# Interface mutations in an antibody Fv against a fungal TUDOR domain protein

The target was the hypervirulence associated protein TUDOR domain-containing protein from Onygenales.

Target sequence: MPRRRPQTPTPPDLPDPPSGSEKKENYVAGDKVYFVLQGGIEWRTGSISNKTSSTLMAVVIDDETEAEENIRTEYIRLRKP

Starting Fv, numbered sequentially along each chain: VH: QVQLQESGPGLVKPSETLSLTCTVSGFSLKNLEIHWVRQAPGKGLEWLGVISSKGPPVYNTPFTSRLTISVDTSKNQFSLKLSSVTAADTAVYYCARRELTAFLHWGQGTLVTVSS VL: EIVLTQSPDFQSVTPKEKVTITCRASQSVLTFLHWYQQKPDQSPKLLIKHASKLESGIPSRFSGSGSGTDFTLTINSLEAEDAATYYCQQTLDWLNTFGQGTKLEIK

Structure prediction before any mutation:
Amino acid sequence: MPRRRPQTPTPPDLPDPPSGSEKKENYVAGDKVYFVLQGGIEWRTGSISNKTSSTLMAVVIDDETEAEENIRTEYIRLRKP
Amino acid sequence: QVQLQESGPGLVKPSETLSLTCTVSGFSLKNLEIHWVRQAPGKGLEWLGVISSKGPPVYNTPFTSRLTISVDTSKNQFSLKLSSVTAADTAVYYCARRELTAFLHWGQGTLVTVSS
Amino acid sequence: EIVLTQSPDFQSVTPKEKVTITCRASQSVLTFLHWYQQKPDQSPKLLIKHASKLESGIPSRFSGSGSGTDFTLTINSLEAEDAATYYCQQTLDWLNTFGQGTKLEIK
Repeated sequence: MPRRRPQTPTPPDLPDPPSGSEKKENYVAGDKVYFVLQGGIEWRTGSISNKTSSTLMAVVIDDETEAEENIRTEYIRLRKP
Repeated sequence: QVQLQESGPGLVKPSETLSLTCTVSGFSLKNLEIHWVRQAPGKGLEWLGVISSKGPPVYNTPFTSRLTISVDTSKNQFSLKLSSVTAADTAVYYCARRELTAFLHWGQGTLVTVSS
Repeated sequence: EIVLTQSPDFQSVTPKEKVTITCRASQSVLTFLHWYQQKPDQSPKLLIKHASKLESGIPSRFSGSGSGTDFTLTINSLEAEDAATYYCQQTLDWLNTFGQGTKLEIK
């Protein structure tokens, strides 16, 4: 059997954003986005609800709960229509 | 409704591999993050690692050489293997589901004792 | 690694009293700090999420406050059933960490 490749011994960097996504300087309500939950390990989809601080945006998560979470803007990317 | 349940052998000999499973029910494996946490008797909580149904796992630094976390979507099961165990690995092992950011759903825990 | 330090490690308390437990982070965790209660032989139970948001089904005598590095869990009128060990946890980072725990006992 091939040797199992070890996982990285250091904390992972932010995962690569999905193809075709891009940073936006000023997100606005209704923007469709990819985002990573704080402490998360994968990109998810959602939409911008509002700005909660200079570095945080409220994001409504695309799932049946429609939960809202504050996400740092560095963990957000615009989804192209 | 949401349930997590750990299972495993309870007793493991030193130098062998500890193997546990976490069986999950009551929600879809899509967007499911399962964390493993252990607690040595009389001690605090120690985070071991995480996996989503899409993999790959991420491990706490001290465990990167000994720990394997995996998922079997056909069985709705998450697995933990810890190789080369010593008495220091004696603990109650929990699986937990992260709800947004906090760990809302925890299994009952399973005690694993490492003893000759 | 973000280290969480709780204070005190242990406290013996009288019912009906106000109890305050603190958690200090070695660096800012914003509001991604959560509180758990663990009774003997039980799994941890989520009390407070995001520093101050009471989880559904948790008695209102529990509250949380703080942001950044300094956080407080308060029990405003202690009940006998609140005897337990309490843990803070940060999840700002993928390498989430727990405080060492604070054990409350009833006098």

All structures and binding outcomes described here were computational estimates, and none was measured.

## 1. VH position 54

Arginine in place of VH Lys54, in CDR-H2, ranked level with the starting design, which remained the reference. Lysine had only grazed target Glu42, whereas arginine lay against it and formed a salt bridge. The added charge pair brought no evident advantage.

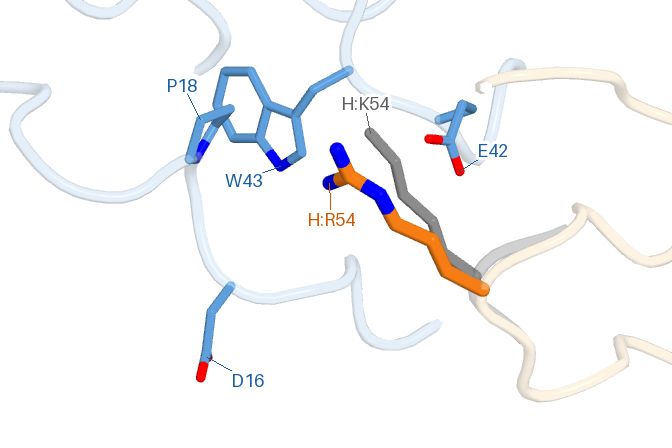
Arginine (orange) in place of VH Lys54 (gray, overlaid on the new pose), with target Asp16, Pro18, Glu42 and Trp43 in blue. The close-ups each come from a single predicted structure, whose polar contacts are dashed; the text follows the consensus of the predictions, so the two can differ.

## 2. VH positions 31 and 33

Aspartate in place of VH Asn31 and valine in place of VH Glu33, both in CDR-H1, were predicted to impair binding. Asn31 had rested on target Arg44, with Glu33 at the edge of target Gly40 and Ile41. The variant could not be placed reliably, so its contacts offered no explanation.

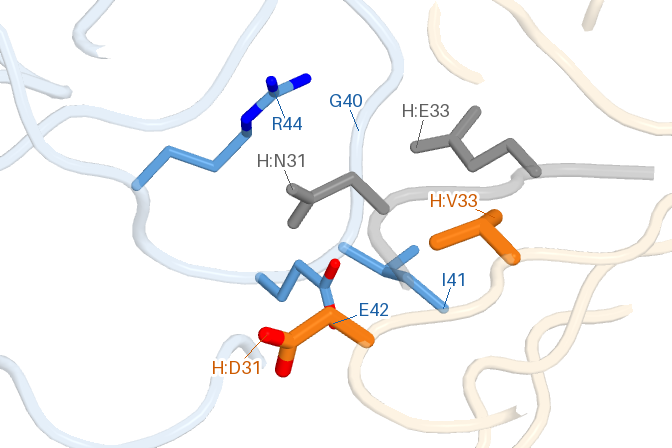
Aspartate and valine in place of VH Asn31 and Glu33, with target Gly40, Ile41, Glu42 and Arg44.

## 3. VL position 32

Asparagine in place of VL Phe32, in CDR-L1, left predicted binding essentially unchanged. The ring had packed against target Gln38, which the smaller amide scarcely reached. The pose shifted and VH Ser52 met target Ile41, possibly offsetting the loss.

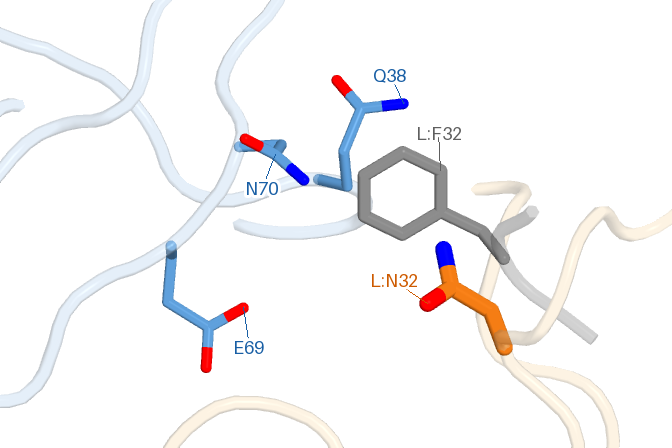
Asparagine in place of VL Phe32, with target Gln38, Glu69 and Asn70.

## 4. VL positions 50 and 94

Arginine in place of VL His50 (CDR-L2) and leucine in place of VL Trp94 (CDR-L3) were together computed to be neutral. A hydrogen bond to target Glu69 became a salt bridge, while leucine traded tryptophan's contacts with target Thr10 and Pro11 for Gly40 and Ile41, keeping Pro12. In the shifted pose, VH Glu33 bonded to the backbone of target Glu42 but approached its negative charge, so gains and penalties may have cancelled.

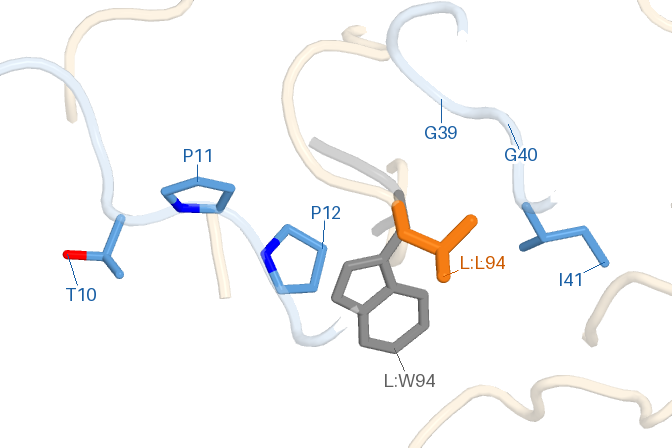
Leucine in place of VL Trp94, with target Thr10 to Pro12 and Gly39 to Ile41.

## 5. VH position 56 and VL position 91

Asparagine in place of VH Pro56 (CDR-H2) and histidine in place of VL Thr91 (CDR-L3) were predicted to stabilize the complex greatly, and this design became the reference. Where threonine had merely brushed target Gln38 and Gly39, histidine hydrogen-bonded to the Gln38 backbone and paired its own backbone with that of Gly39. Position 56 stayed in marginal contact with target Ile41.

Elsewhere, VH Lys54 gained a salt bridge to target Glu42 and VL Phe32 reached target Leu56 and Arg72, although VH Arg98 lost its packing on target Leu37. Securing the accessible backbone of a glycine-rich loop plausibly drove the gain, but neither mutation was tested alone.

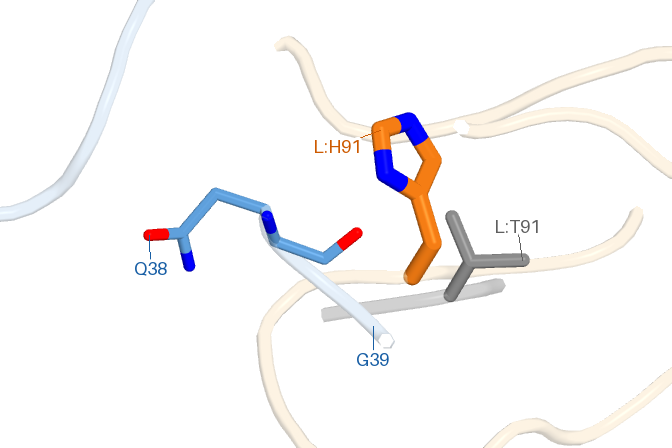
Histidine in place of VL Thr91, with target Gln38 and Gly39.

## 6. VH position 98 and VL position 93

With isoleucine in place of VH Arg98 (CDR-H3) and tyrosine in place of VL Asp93 (CDR-L3), the design ranked far below the new reference. The nonpolar isoleucine lost arginine's hydrogen bond to the target Gln38 backbone and found no lasting partner. Aspartate had skimmed target Gly39, whereas tyrosine lay against target Pro9 and Pro11. That packing apparently could not compensate, as VL Phe32 also left target Leu56 and Arg72, and VL His50 lost its bond to target Glu69.

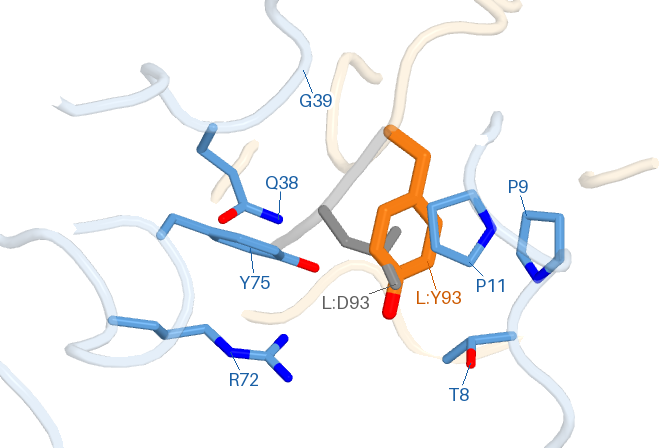
Tyrosine in place of VL Asp93, with target residues including Pro9, Pro11 and Gly39.

## 7. VL positions 32 and 94

Tyrosine in place of both VL Phe32 and VL Trp94 was expected to give a much weaker binder. Phe32 had touched target Gln38, Leu56, Asn70 and Arg72, but Tyr32 retained only Gln38. Tyr94 kept target Pro12 and lost Pro11. The hydrogen bonds of VL His50 and His91 to the target also disappeared. The added hydroxyl at position 32 may have fitted poorly, although either mutation could have been responsible.

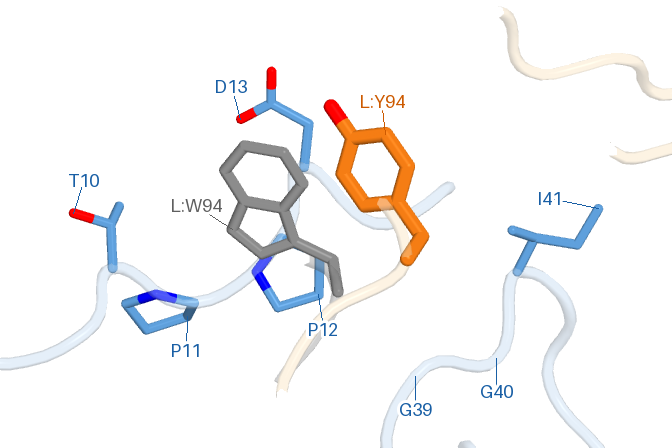
Tyrosine in place of VL Trp94, with target Thr10 to Asp13 and Gly39 to Ile41.

## 8. VH position 54

Arginine in place of VH Lys54, now on the background of design 5, made no appreciable difference to the ranking. Both side chains formed a salt bridge with target Glu42, suggesting that either positive group served.

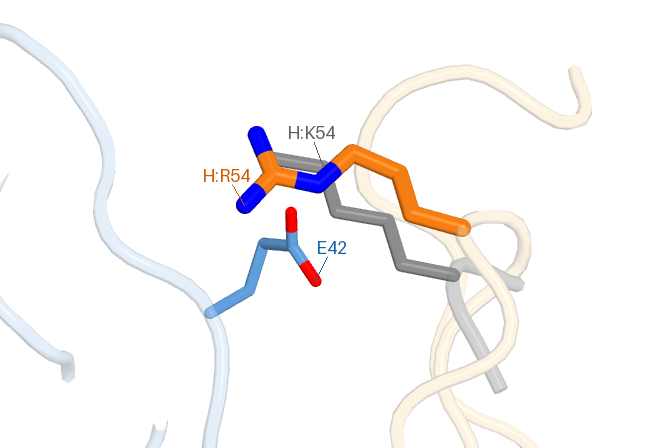
Arginine in place of VH Lys54, with target Glu42.

## 9. VH position 100

Isoleucine in place of VH Leu100, in CDR-H3, was predicted neither to improve nor to impair binding. The side chain stayed against target Glu69 and exchanged target Ala67 for Leu37, probably a comparable nonpolar contact. VH Lys54 lost its salt bridge to target Glu42 without apparent net cost.

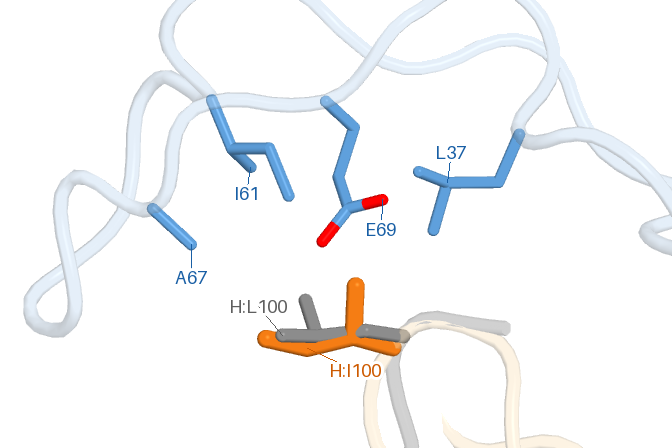
Isoleucine in place of VH Leu100, with target Leu37, Ile61, Ala67 and Glu69.

## 10. VH position 98

Glutamate in place of VH Arg98 was computed to be highly unfavorable. Arginine had hydrogen-bonded to the backbone of target Gln38, and the variant yielded no dependable pose. This single mutation showed that the position mattered, although the cause remained an inference: a shorter, negative side chain could supply neither arginine's reach nor its charge and hydrogen-bond donors.

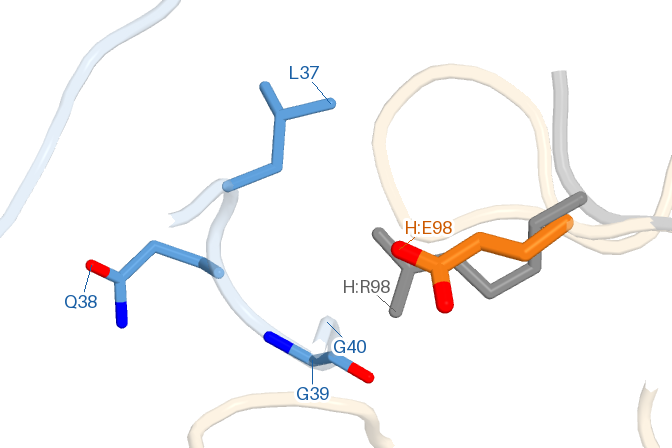
Glutamate in place of VH Arg98, overlaid on the earlier pose, with target Leu37 to Gly40.

## 11. VH positions 50 and 101

Methionine in place of VH Val50 (CDR-H2) and serine in place of VH Thr101 (CDR-H3) were predicted to destabilize the complex severely. Methionine still met target Ile41, while serine lost threonine's faint contacts with target Leu37 and Gln38, keeping only Glu69. The pose moved, separating VL Phe32 from target Leu56 and Arg72 and breaking the VH Lys54 salt bridge. Either the longer methionine or the missing threonine methyl could have unsettled the fit.

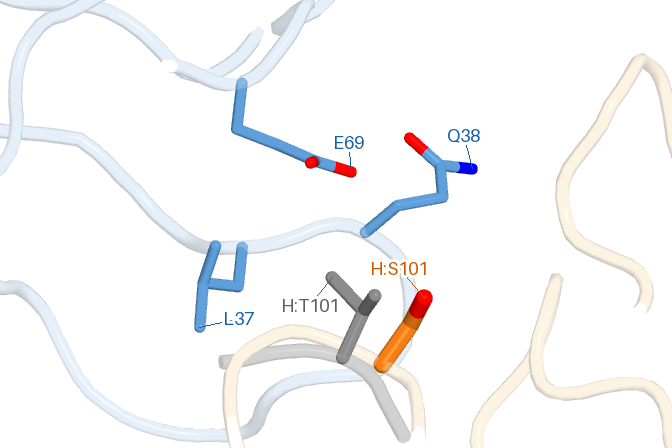
Serine in place of VH Thr101, with target Leu37, Gln38 and Glu69.

## 12. VH position 98 and VL position 32

A design with serine in place of VH Arg98 and isoleucine in place of VL Phe32 ranked far lower. Serine made no persistent contact to replace arginine's backbone bond, and isoleucine touched only target Gln38, losing Leu56, Asn70 and Arg72. Hydrogen bonds from VL His50 to target Glu69 and from VL His91 to target Gln38 also vanished. The smaller side chains probably left this region less well supported.

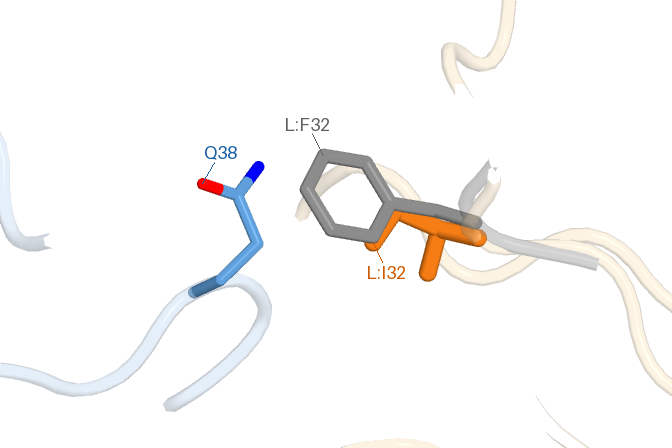
Isoleucine in place of VL Phe32, with target Gln38 and the old binder overlaid on the new pose.

## 13. VL positions 92 and 94

Phenylalanine in place of VL Leu92 and threonine in place of VL Trp94, both in CDR-L3, were predicted to improve binding and entered the reference. Phenylalanine preserved leucine's backbone hydrogen bond to target Gln38 and its packing against target Arg72. Threonine exchanged target Pro11 and Pro12 for Leu14 and Ile41, and the VH Lys54 salt bridge was lost. An aromatic face may have suited the arginine cation, or the compact threonine may have settled better beside Ile41; the design did not separate these possibilities.

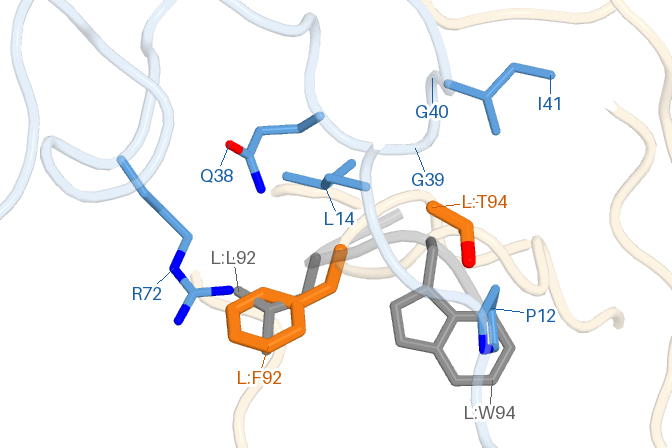
Phenylalanine and threonine in place of VL Leu92 and Trp94, with target residues including Leu14, Gln38, Ile41 and Arg72.

## 14. VH position 57

Lysine in place of VH Pro57, in CDR-H2, ranked higher and was carried into the reference. Proline had made no consistent contact and lysine only grazed target Ile41, so the effect was probably indirect. VH Asn56 now met target Pro15, and VH Glu33 packed against target Gly40 and bonded to the Glu42 backbone, although VH Arg98 lost its bond to target Gln38. Removing proline's backbone constraint may have allowed the loops to reseat.

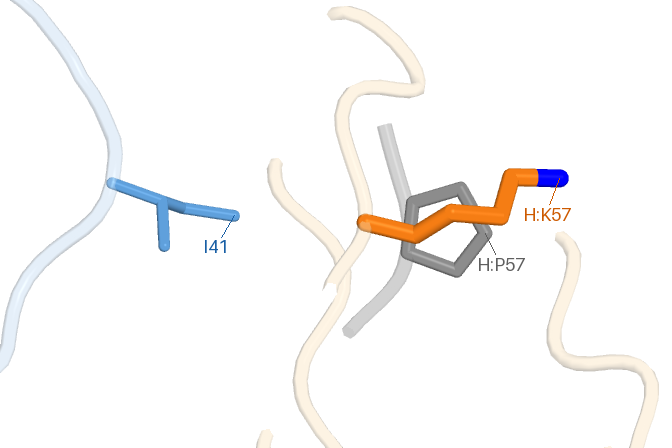
Lysine in place of VH Pro57, with target Ile41.

## 15. VH position 98 and VL position 32

With glutamine in place of VH Arg98 and serine in place of VL Phe32, the Fv was expected to be a far weaker binder. Arginine had lain loosely along target Leu37 to Gly40, whereas glutamine only brushed target Arg44, and serine kept none of the ring's packing. In the altered pose, VH Glu33 gave up its backbone bonds to target Ile41 and Glu42 for a salt bridge with Arg44, apparently a poor exchange.

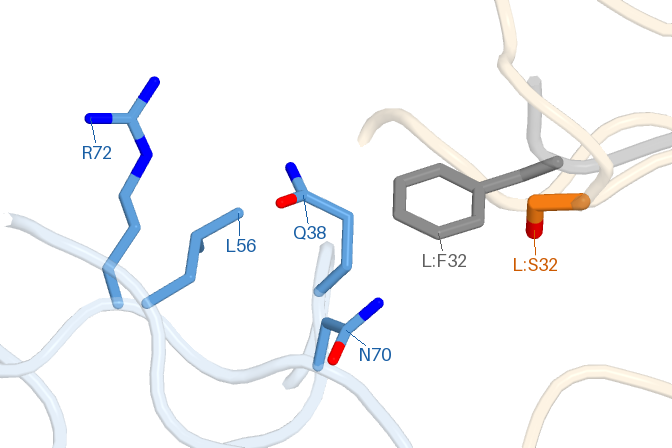
Serine in place of VL Phe32, with target Gln38, Leu56, Asn70 and Arg72.

## Preferences of the target

Design 14 ranked highest overall, far above the start. It carried VH Asn56 and Lys57 together with VL His91, Phe92 and Thr94.

Its sequence was: VH: QVQLQESGPGLVKPSETLSLTCTVSGFSLKNLEIHWVRQAPGKGLEWLGVISSKGNKVYNTPFTSRLTISVDTSKNQFSLKLSSVTAADTAVYYCARRELTAFLHWGQGTLVTVSS VL: EIVLTQSPDFQSVTPKEKVTITCRASQSVLTFLHWYQQKPDQSPKLLIKHASKLESGIPSRFSGSGSGTDFTLTINSLEAEDAATYYCQQHFDTLNTFGQGTKLEIK

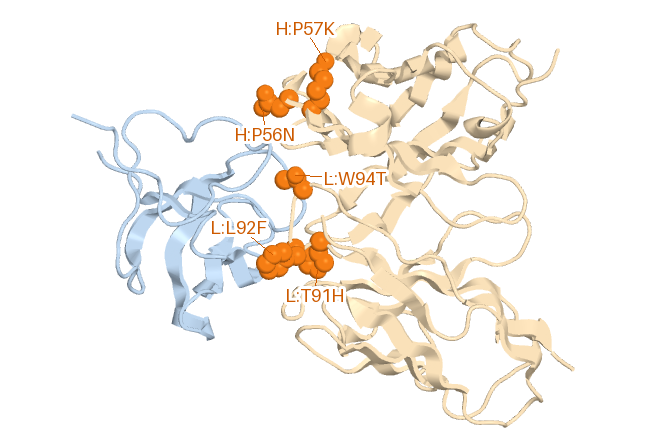
The final complex, with the target in pale blue, the binder in pale orange and side chains differing from the start as orange spheres.

The predictions favored a binder that held the target's Gln38 to Glu42 loop by its backbone, through the polar VL His91, VL Asn96 and VH Glu33. Compact side chains at VH Val50, VH Val58 and VL Thr94 surrounded target Ile41, while VH Ser52 and Asn56 hydrogen-bonded to target Glu42. Aromatic rings at VL 32 and 92 packed against target Arg72, and VL His50 bonded to target Glu69. Lysine was preferred to proline at VH 57, whereas VH 54 accepted lysine or arginine and VH 100 leucine or isoleucine.

The predictions also favored keeping VH Arg98 despite its sparse final contacts, since every design lacking it ranked far lower, although only glutamate was tested alone. VL Phe32 tolerated replacement when it packed only against target Gln38, but once its contacts broadened, every paired change involving it was strongly unfavorable. The paired mutations at VH 31 and 33 and at VH 50 and 101 were likewise best avoided, and an added salt bridge was not by itself enough to improve predicted binding.